Mutations in a minibinder against a Dyadobacter DUF2958 family protein

The binder covers a mixed surface on its target, a DUF2958 family protein from Dyadobacter. Aromatic and other nonpolar side chains from strands and a loop form a greasy patch, and acidic residues lie around it. The binder is a helical protein of 92 residues. All structures and binding effects described here are computed rather than measured, and may be mistaken.

Target sequence: MSRLLTPAEQALLEENGMRTDQGNEIDPPPVVKLFAVNGVATWLLTELSPFYPGMAFGLADLNDGKPELDNVFMPELETVQFDDDGGFIVEKDEDFKPEYPLSVFTEAAIMCGKITEDPEQLALAQRRLESRAP

Starting binder sequence: MWALFRPLIEEVSEMIEGLDLRDKYRFKRLALKVLVIMEENIGKDIEESKEKARKKVQEHRPKIVRKYPDLAEKVIDYLYNKGWKIIKELLQ

Computed backbone of the complex, before any changes:
């Protein structure tokens, strides 16, 4: 049982991961937003791997100006850790209600150097993606 | 096993640094899939395992293989050249 994910969230993440593993190109909205309580990291996750237990996929922002789409190993996030820099605890944002697919959040994050939920930045990112779509 | 897979995938990330973010992401996911197949088949012939990985990648990741067929082959070759022995030694 995951500390961070409800059974419903886990099921949706797994469904998305299964569709991608079957060769489908999908662009779902993020299912969950996770964050470090000290503010140094944010993750927007869309998938869990059907073939590597605990491996999620999504947008990662580690407060380095370079948000990236990446593999995210959930057991590392679910462990309560205080490291040599004071540590951090990862929590889920219970107020997160995304209105855009992950691709729009990703474009907005590249524009801003960090994950953003600002509606104007997300709308601009959406328009930039639509202008580049074939 | 993640401790062994992560540095191999990070090296793949360096091989693909020039690609846009979404294609890099697709290659990172391809790399993970290849390493899992490698682990599942470590007791078999290495070339047979590699051919299985090629087939699975083409079947389940067709867009990136179609867009960059040579790079996909280089990534698979790299992972087998570097990862096979390491994973085999860990499991035995």
């Amino acid at each position: 049982m995951s500390r961070l994910l409800t059974p419903a969230e886990q099921a949706l993440l797994e469904e998305n991961g299964m569709r991608t593993d079957q060769g489908n190109e999908i662009d779902p909205p993020p299912v969950v937003k996770l964050f470090a309580v000290n503010g140094v990291a944010t993750w927007l996750l869309t998938e869990l791997s059907p073939f590597y237990p605990g491996m999620a996929f999504g947008l990662a922002d580690l407060n380095d100006g370079k948000p990236e789409l990446d593999n995210v190993f959930m057991p590392e996030l679910e462990t309560v850790q205080f490291d040599d820099d004071g540590g951090f605890i990862v929590e889920k944002d219970e107020d997160f209600k995304p209105e855009y697919p992950l691709s729009v959040f990703t474009e907005a994050a590249i524009m801003c150097g960090k994950i953003t939920e600002d509606p104007e930045q997300l709308a601009l990112a959406q328009r930039r993606l639509e202008s580049r779509a074939p | 096993m993640w401790a062994l897979f992560r540095p191999l995938i990070e090296e793949v990330s360096e091989m693909i640094e020039g690609l846009d973010l979404r294609d890099k992401y697709r290659f990172k996911r391809l790399a993970l899939k290849v390493l899992v197949i490698m682990e599942e088949n470590i007791g078999k012939d290495i070339e047979e395992s590699k051919e299985k990985a090629r087939k699975k990648v083409q079947e389940h990741r067709p867009k990136i293989v179609r867009k960059y067929p040579d790079l996909a082959e280089k990534v698979i070759d790299y992972l087998y050249n570097k990862g096979w022995k390491i994973i085999k030694e860990l499991l035995q």

Each step mutates the working design, the best binder so far, and is compared with it.

The first step combines p.Trp2Arg, p.Arg22Asp and p.Arg61His. Binder Trp2, in helix 1, rests on target Met55 and Phe73 and makes a backbone hydrogen bond to Tyr52. Arg22, in helix 2, only grazes the target, while loop residue Arg61 pairs with target Asp21 and bonds to the Thr20 backbone. Against the working design, the combination is predicted to be far worse. No reliable bound pose emerges. Losing an aromatic ring and adding acid near an acidic surface could both hurt, but the mutations cannot be judged separately.

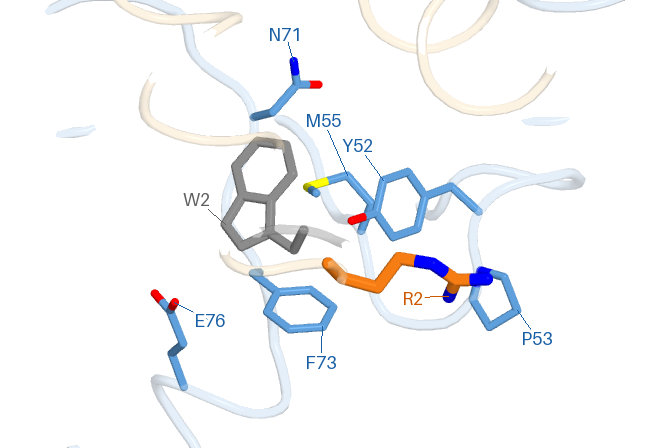
The p.Trp2Arg site with target Tyr52, Met55, Phe73 and Glu76, in the colours used for all close-ups: old side chain gray, new one orange, target residues blue. These views use one predicted model apiece and draw its polar contacts as dashes; a bond that most other predictions lack is treated as absent in the text.

The mutation p.Phe5Trp enlarges a helix 1 ring that lies against target Tyr52. The call is that predicted binding falls sharply. Tryptophan still meets Tyr52, but elsewhere binder Tyr25 leaves target Asp70 and other contacts form. The larger ring may shift the binder's seating, though the contacts do not explain so large a loss.

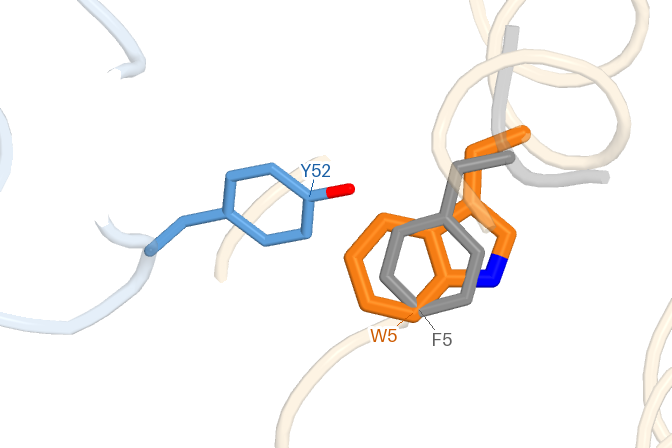
Close-up of p.Phe5Trp with target Tyr52.

Next, p.Leu32Tyr replaces a helix 2 leucine nestled among target Phe51, Tyr52 and Phe57. This is likely a major setback. The complex has no dependable pose, suggesting that the aromatic cluster cannot accommodate a long, rigid ring with a polar tip.

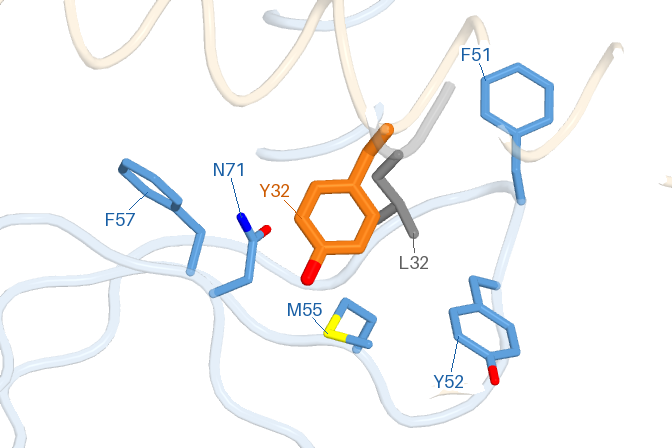
Close-up of p.Leu32Tyr with target Phe51, Tyr52 and Phe57.

The mutation p.Trp2Tyr puts a smaller aromatic where the binder meets target Tyr52, Met55 and Phe73. Relative to the working design, it is computed to be much worse. Tyrosine keeps the packing on Met55 and Phe73, but the backbone bond to Tyr52 disappears, as does the bond from binder Arg61 to target Thr20. The broad indole of tryptophan probably positions helix 1 better than a single ring can.

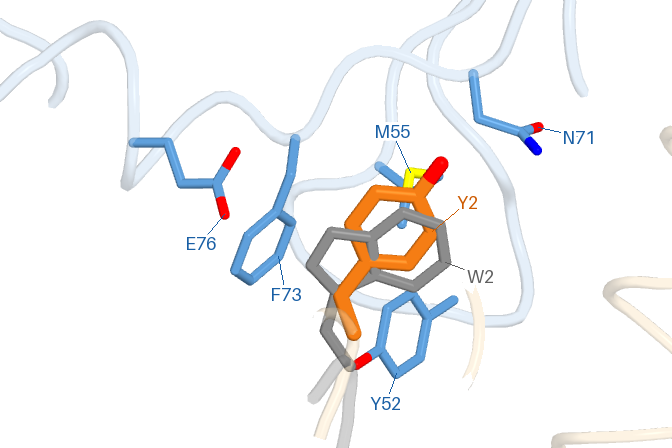
Close-up of p.Trp2Tyr with target Tyr52, Met55 and Phe73.

In helix 2, p.Arg29Leu replaces an arginine that forms a salt bridge with target Glu47 and lies against Thr20 and Phe57. Here, predicted binding is steeply down. Leucine retains only Phe57, and binder Leu32 loses touch with that ring. Binder Tyr25 picks up a hydrogen bond to Glu47, apparently a poor substitute for a charged partner.

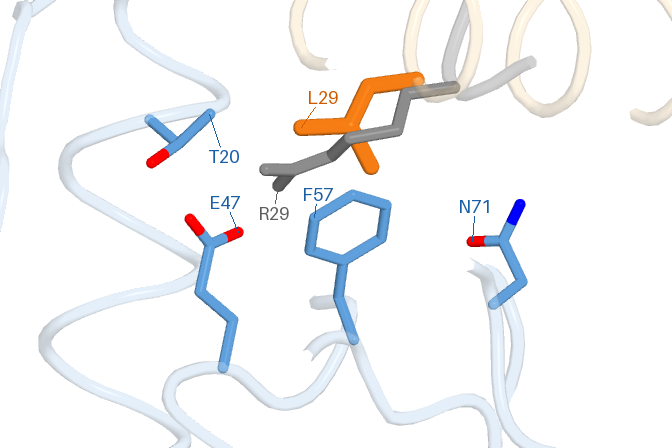
Close-up of p.Arg29Leu with target Thr20, Glu47 and Phe57.

One turn away, p.Tyr25Lys changes a residue that leans on target Phe57, Leu69 and Asp70. It is likely a severe setback. Lysine keeps Phe57 and bonds to the backbone of target Ile26, but lets go of Leu69 and Asp70. Binder Leu21 also leaves Leu69, and Leu32 leaves Phe57. A long, charged side chain may disturb the packing on this partly nonpolar stretch.

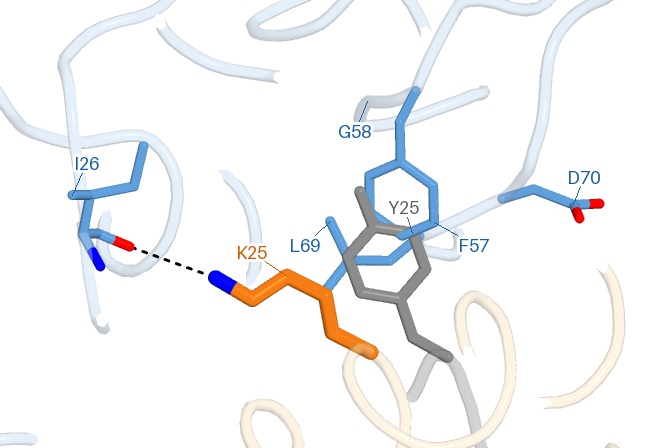
Close-up of p.Tyr25Lys with target Ile26, Phe57, Leu69 and Asp70.

The mutation p.Leu32Val shortens the side chain that sits among target Phe51, Tyr52 and Phe57. The variant is predicted to fare far worse than the working design, and it cannot be placed on the target with confidence. Valine branches next to the backbone, so it may both fall short of the rings and suit the helix less well.

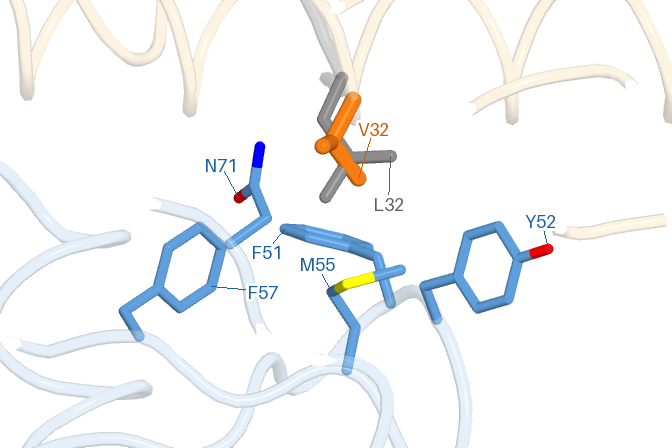
Close-up of p.Leu32Val with target Phe51, Tyr52 and Phe57.

With p.Phe5Ala, helix 1 gives up the ring that touches target Tyr52. The call for this mutation is weaker predicted binding. Alanine makes no lasting contact with the target. Phenylalanine therefore seems to supply useful packing, although removing the ring costs less than enlarging it.

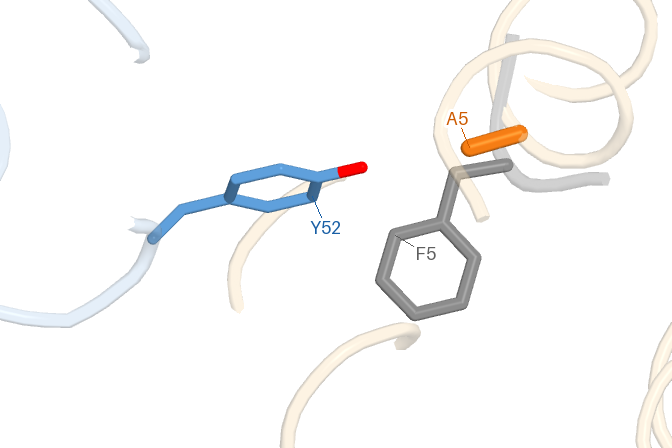
Close-up of p.Phe5Ala with target Tyr52.

The mutation p.Leu32Ala leaves only a methyl group facing target Phe51, Tyr52 and Phe57. It is likely a large step backward. Again no trustworthy pose is found. Alanine favors helices, so the probable cause is unfilled space among the target's rings.

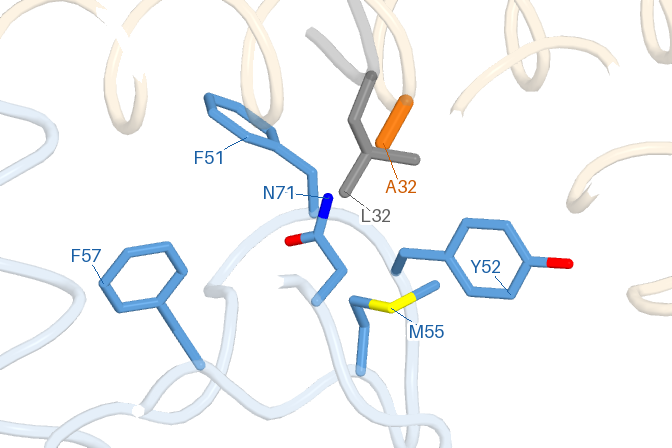
Close-up of p.Leu32Ala with target Phe51, Tyr52 and Phe57.

Farther along helix 2, p.Val36Ile adds a carbon to a side chain resting on target Phe51. Compared with the working design, the modelled result is much worse. Isoleucine reaches both Phe51 and Tyr52, but binder Leu32 loses both rings and Lys33 loses Phe51. The extra bulk seems to prop the helix away from the patch.

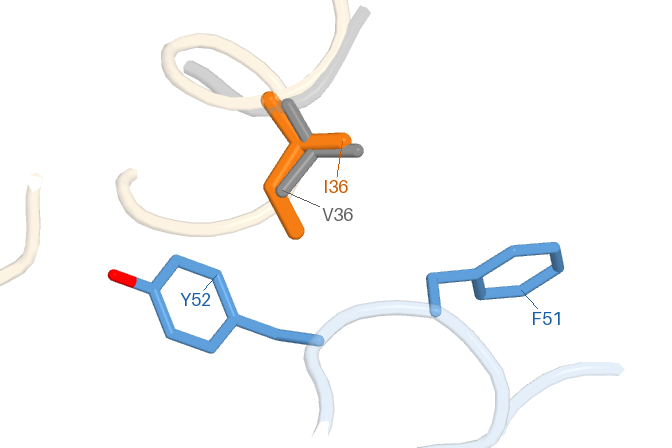
Close-up of p.Val36Ile with target Phe51 and Tyr52.

In helix 4, p.Lys63Val replaces a lysine that lies against target Glu25 without forming a salt bridge. For this mutation, predicted binding is up, and it enters the working design. Valine keeps the Glu25 contact. Binder Pro62 now meets target Gly23, Trp2 reaches Asn71 and Lys28 bonds to the Leu69 backbone, while Arg61 loses its bond to Thr20. A compact side chain may settle against this target loop more easily than a flexible lysine.

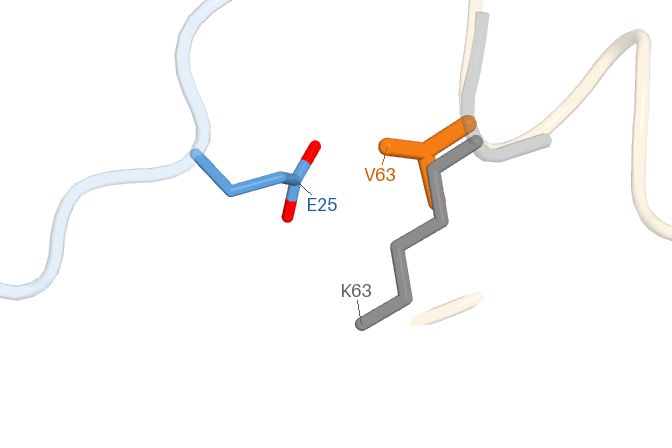
Close-up of p.Lys63Val with target Glu25.

The mutation p.Leu32Ile keeps the size but changes the branching of the residue among target Phe51, Tyr52 and Phe57. It is likely a setback. Isoleucine only brushes Tyr52, Met55 and Asn71, while binder Trp2 moves toward target Glu76 and His60 loses its bond to the Asp21 backbone. Taken with the other replacements, this suggests that the site needs leucine's shape as well as its volume.

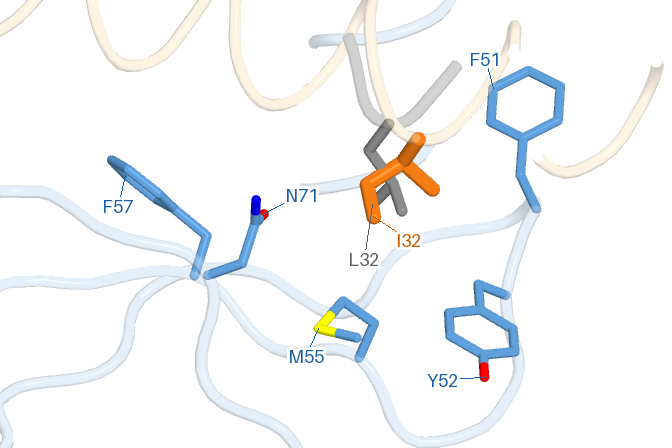
Close-up of p.Leu32Ile with target Phe51, Tyr52, Met55, Phe57 and Asn71.

Next, p.Val36Leu lengthens a valine that, in the current working design, touches both target Phe51 and Tyr52. The comparison predicts a worse binder. Leucine holds only Tyr52, and binder Leu32 and Lys33 both lose Phe51. As with isoleucine, added bulk here appears to cost the neighbors their packing.

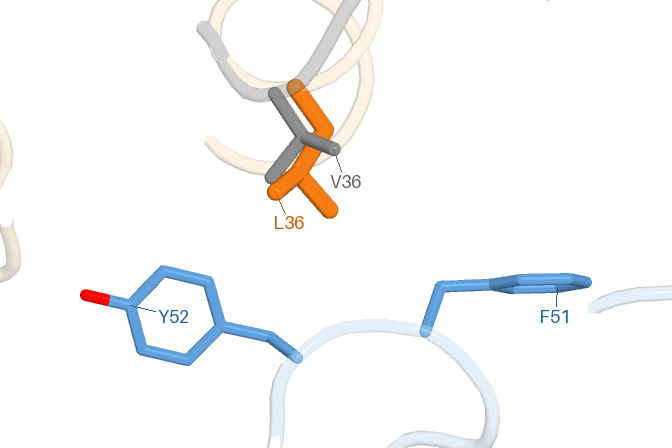
Close-up of p.Val36Leu with target Phe51 and Tyr52.

In helix 1, p.Arg6Ile replaces the salt-bridge partner of target Glu76. The call is a large drop in expected binding. Isoleucine finds no stable contact, and the return of the bond from binder Arg61 to target Thr20 does not compensate. Reaching this glutamate probably takes a long, positively charged side chain.

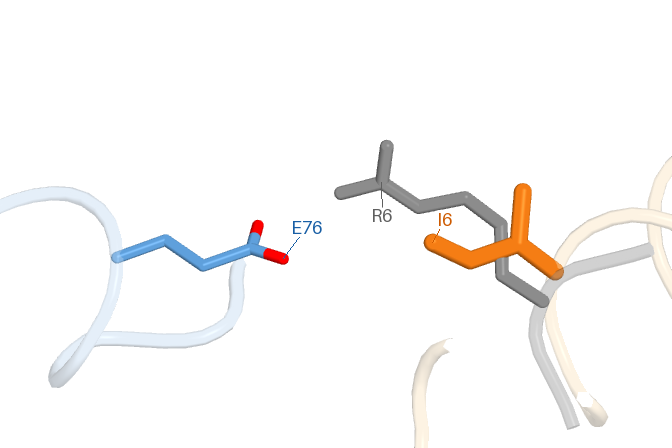
Close-up of p.Arg6Ile with target Glu76.

The mutation p.Trp2Val shrinks a residue that now covers target Met55, Asn71 and Phe73 and makes the backbone bond to Tyr52. This is likely a major setback. No credible pose remains. A small nonpolar group presumably cannot span the surface that the indole covers.

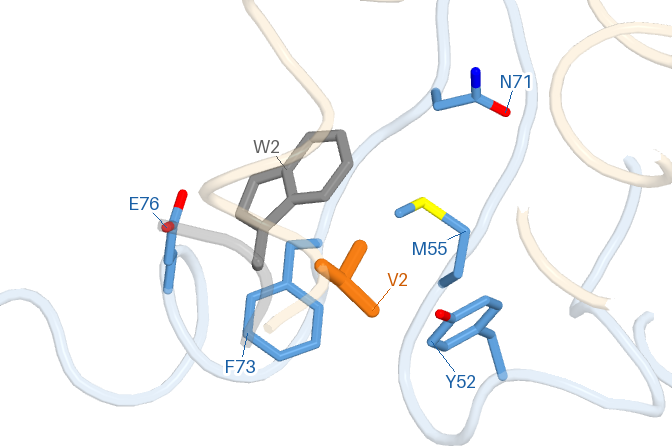
Close-up of p.Trp2Val with target Tyr52, Met55, Asn71 and Phe73.

Another step combines p.Arg26Lys, p.Arg29His and p.Pro62Val. In helix 2, Arg26 pairs with target Glu25, and Arg29 pairs with Glu47 while touching Thr20 and Phe57. Pro62, in helix 4, rests on target Gly23. Against the working design, the set is predicted to be worse. Lys26 preserves its salt bridge, but His29 trades the arginine's contacts for target Phe51. Val62 has no persistent partner, and binder Val63 leaves Glu25. Loss of the Glu47 bridge is a plausible cause, consistent with p.Arg29Leu, but this step does not isolate it.

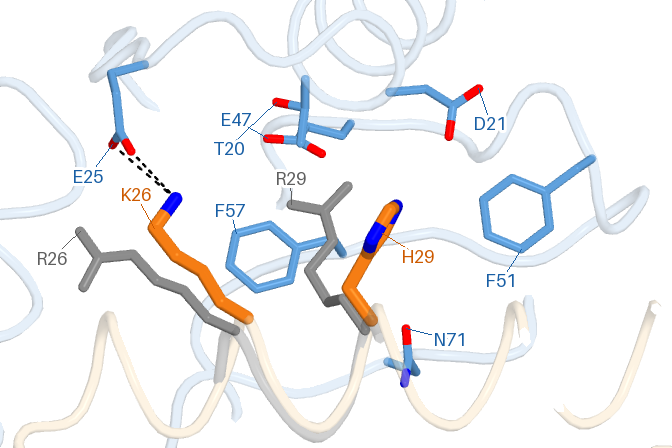
Close-up of p.Arg29His and p.Arg26Lys with target Thr20, Glu25, Glu47, Phe51 and Phe57.

In helix 2, p.Leu21Val shortens a residue now lying on target Leu69 and Ile110. Here, predicted binding rises, and the mutation is carried forward. Valine sits instead on Thr106 and Leu129, in the target's helices. Binder Asp20 gains a salt bridge to target Arg132, and Arg22 packs on Leu129 and bonds to its backbone. Meanwhile, binder Tyr25 leaves Leu69 and Asp70, and Lys28 loses its bridge to Glu68. The smaller side chain may let this end of the helix settle toward the target's helices.

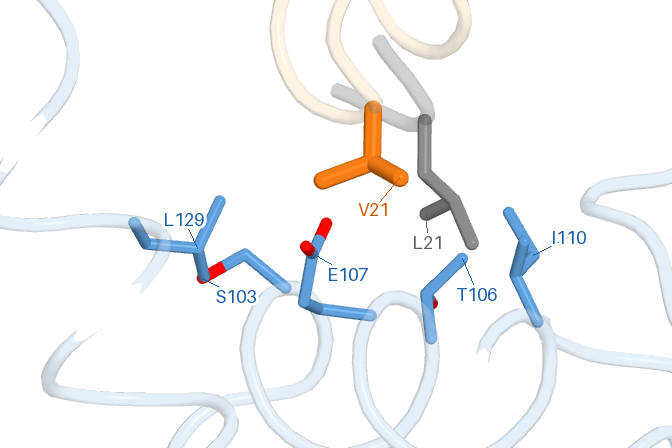
Close-up of p.Leu21Val, with the old binder laid onto the new pose, showing target Thr106, Ile110 and Leu129.

The next step joins p.Ile16Val, p.Tyr25Gly and p.Lys52Ile. Binder Ile16, in helix 1, and Lys52, in helix 3, have no regular target contacts. Tyr25 now hydrogen-bonds to target Thr20 and Glu47 and lies against Glu47 and Phe57. The combination is likely an improvement and becomes the working design. Val16 and Ile52 likewise make no lasting contact, and Gly25 only skims Phe57 and Leu69. Binder Val21 gains target Ile110, Arg22 gains Leu69 and Lys28 recovers its bridge to Glu68. The Asp20 bridge, the Arg22 hydrogen bond and the Trp2 contact with Asn71 are lost. Removing the ring may let helix 2 sit closer, which long, charged lysine would not allow. The other mutations could act through the binder's fold, however, so none earns individual credit.

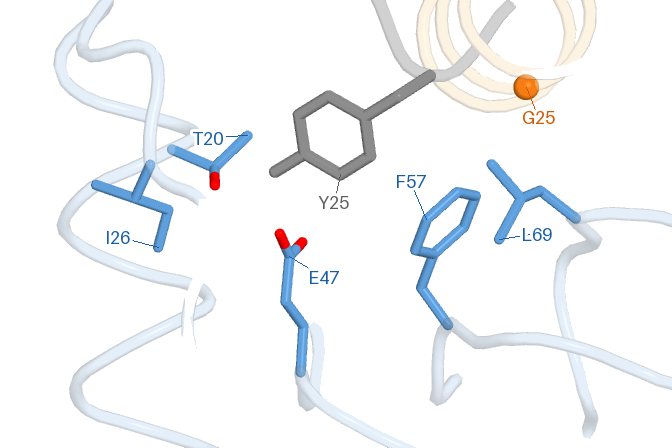
Close-up of p.Tyr25Gly with target Thr20, Glu47, Phe57 and Leu69.

This design is the best overall, carrying p.Ile16Val, p.Leu21Val, p.Tyr25Gly, p.Lys52Ile and p.Lys63Val. It is predicted to bind far better than the starting design, and its interface is modelled with confidence.

Final binder sequence: MWALFRPLIEEVSEMVEGLDVRDKGRFKRLALKVLVIMEENIGKDIEESKEIARKKVQEHRPVIVRKYPDLAEKVIDYLYNKGWKIIKELLQ

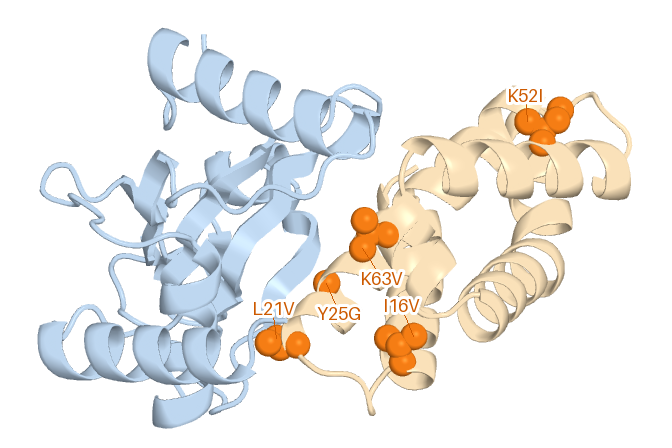
The whole final complex, with the target pale blue, the binder pale orange and side chains that differ from the start shown as orange spheres.

The predictions favor a binder that fits the target's aromatic patch precisely. Binder position 2 needs tryptophan over target Met55 and Phe73, and position 5 prefers phenylalanine against Tyr52. Leucine at 32 and valine at 36 cover target Phe51 and Tyr52. Every replacement tried at these positions is predicted to weaken binding, so even conservative changes are best avoided, especially added bulk at 36 or a new shape at 32.

Around the patch, the predictions favor long, positive side chains, above all binder Arg6 for target Glu76 and Arg29 for Glu47. Nonpolar replacements at either position are disfavored. Binder Arg26, Lys28, Lys33 and Arg61 also pair with target acids in the final model, though none is tested alone. At the edges of the interface, compact valines are favored at 21 and 63. Lysine is disfavored at 25, where glycine appears in the best design but is supported only in combination with other mutations.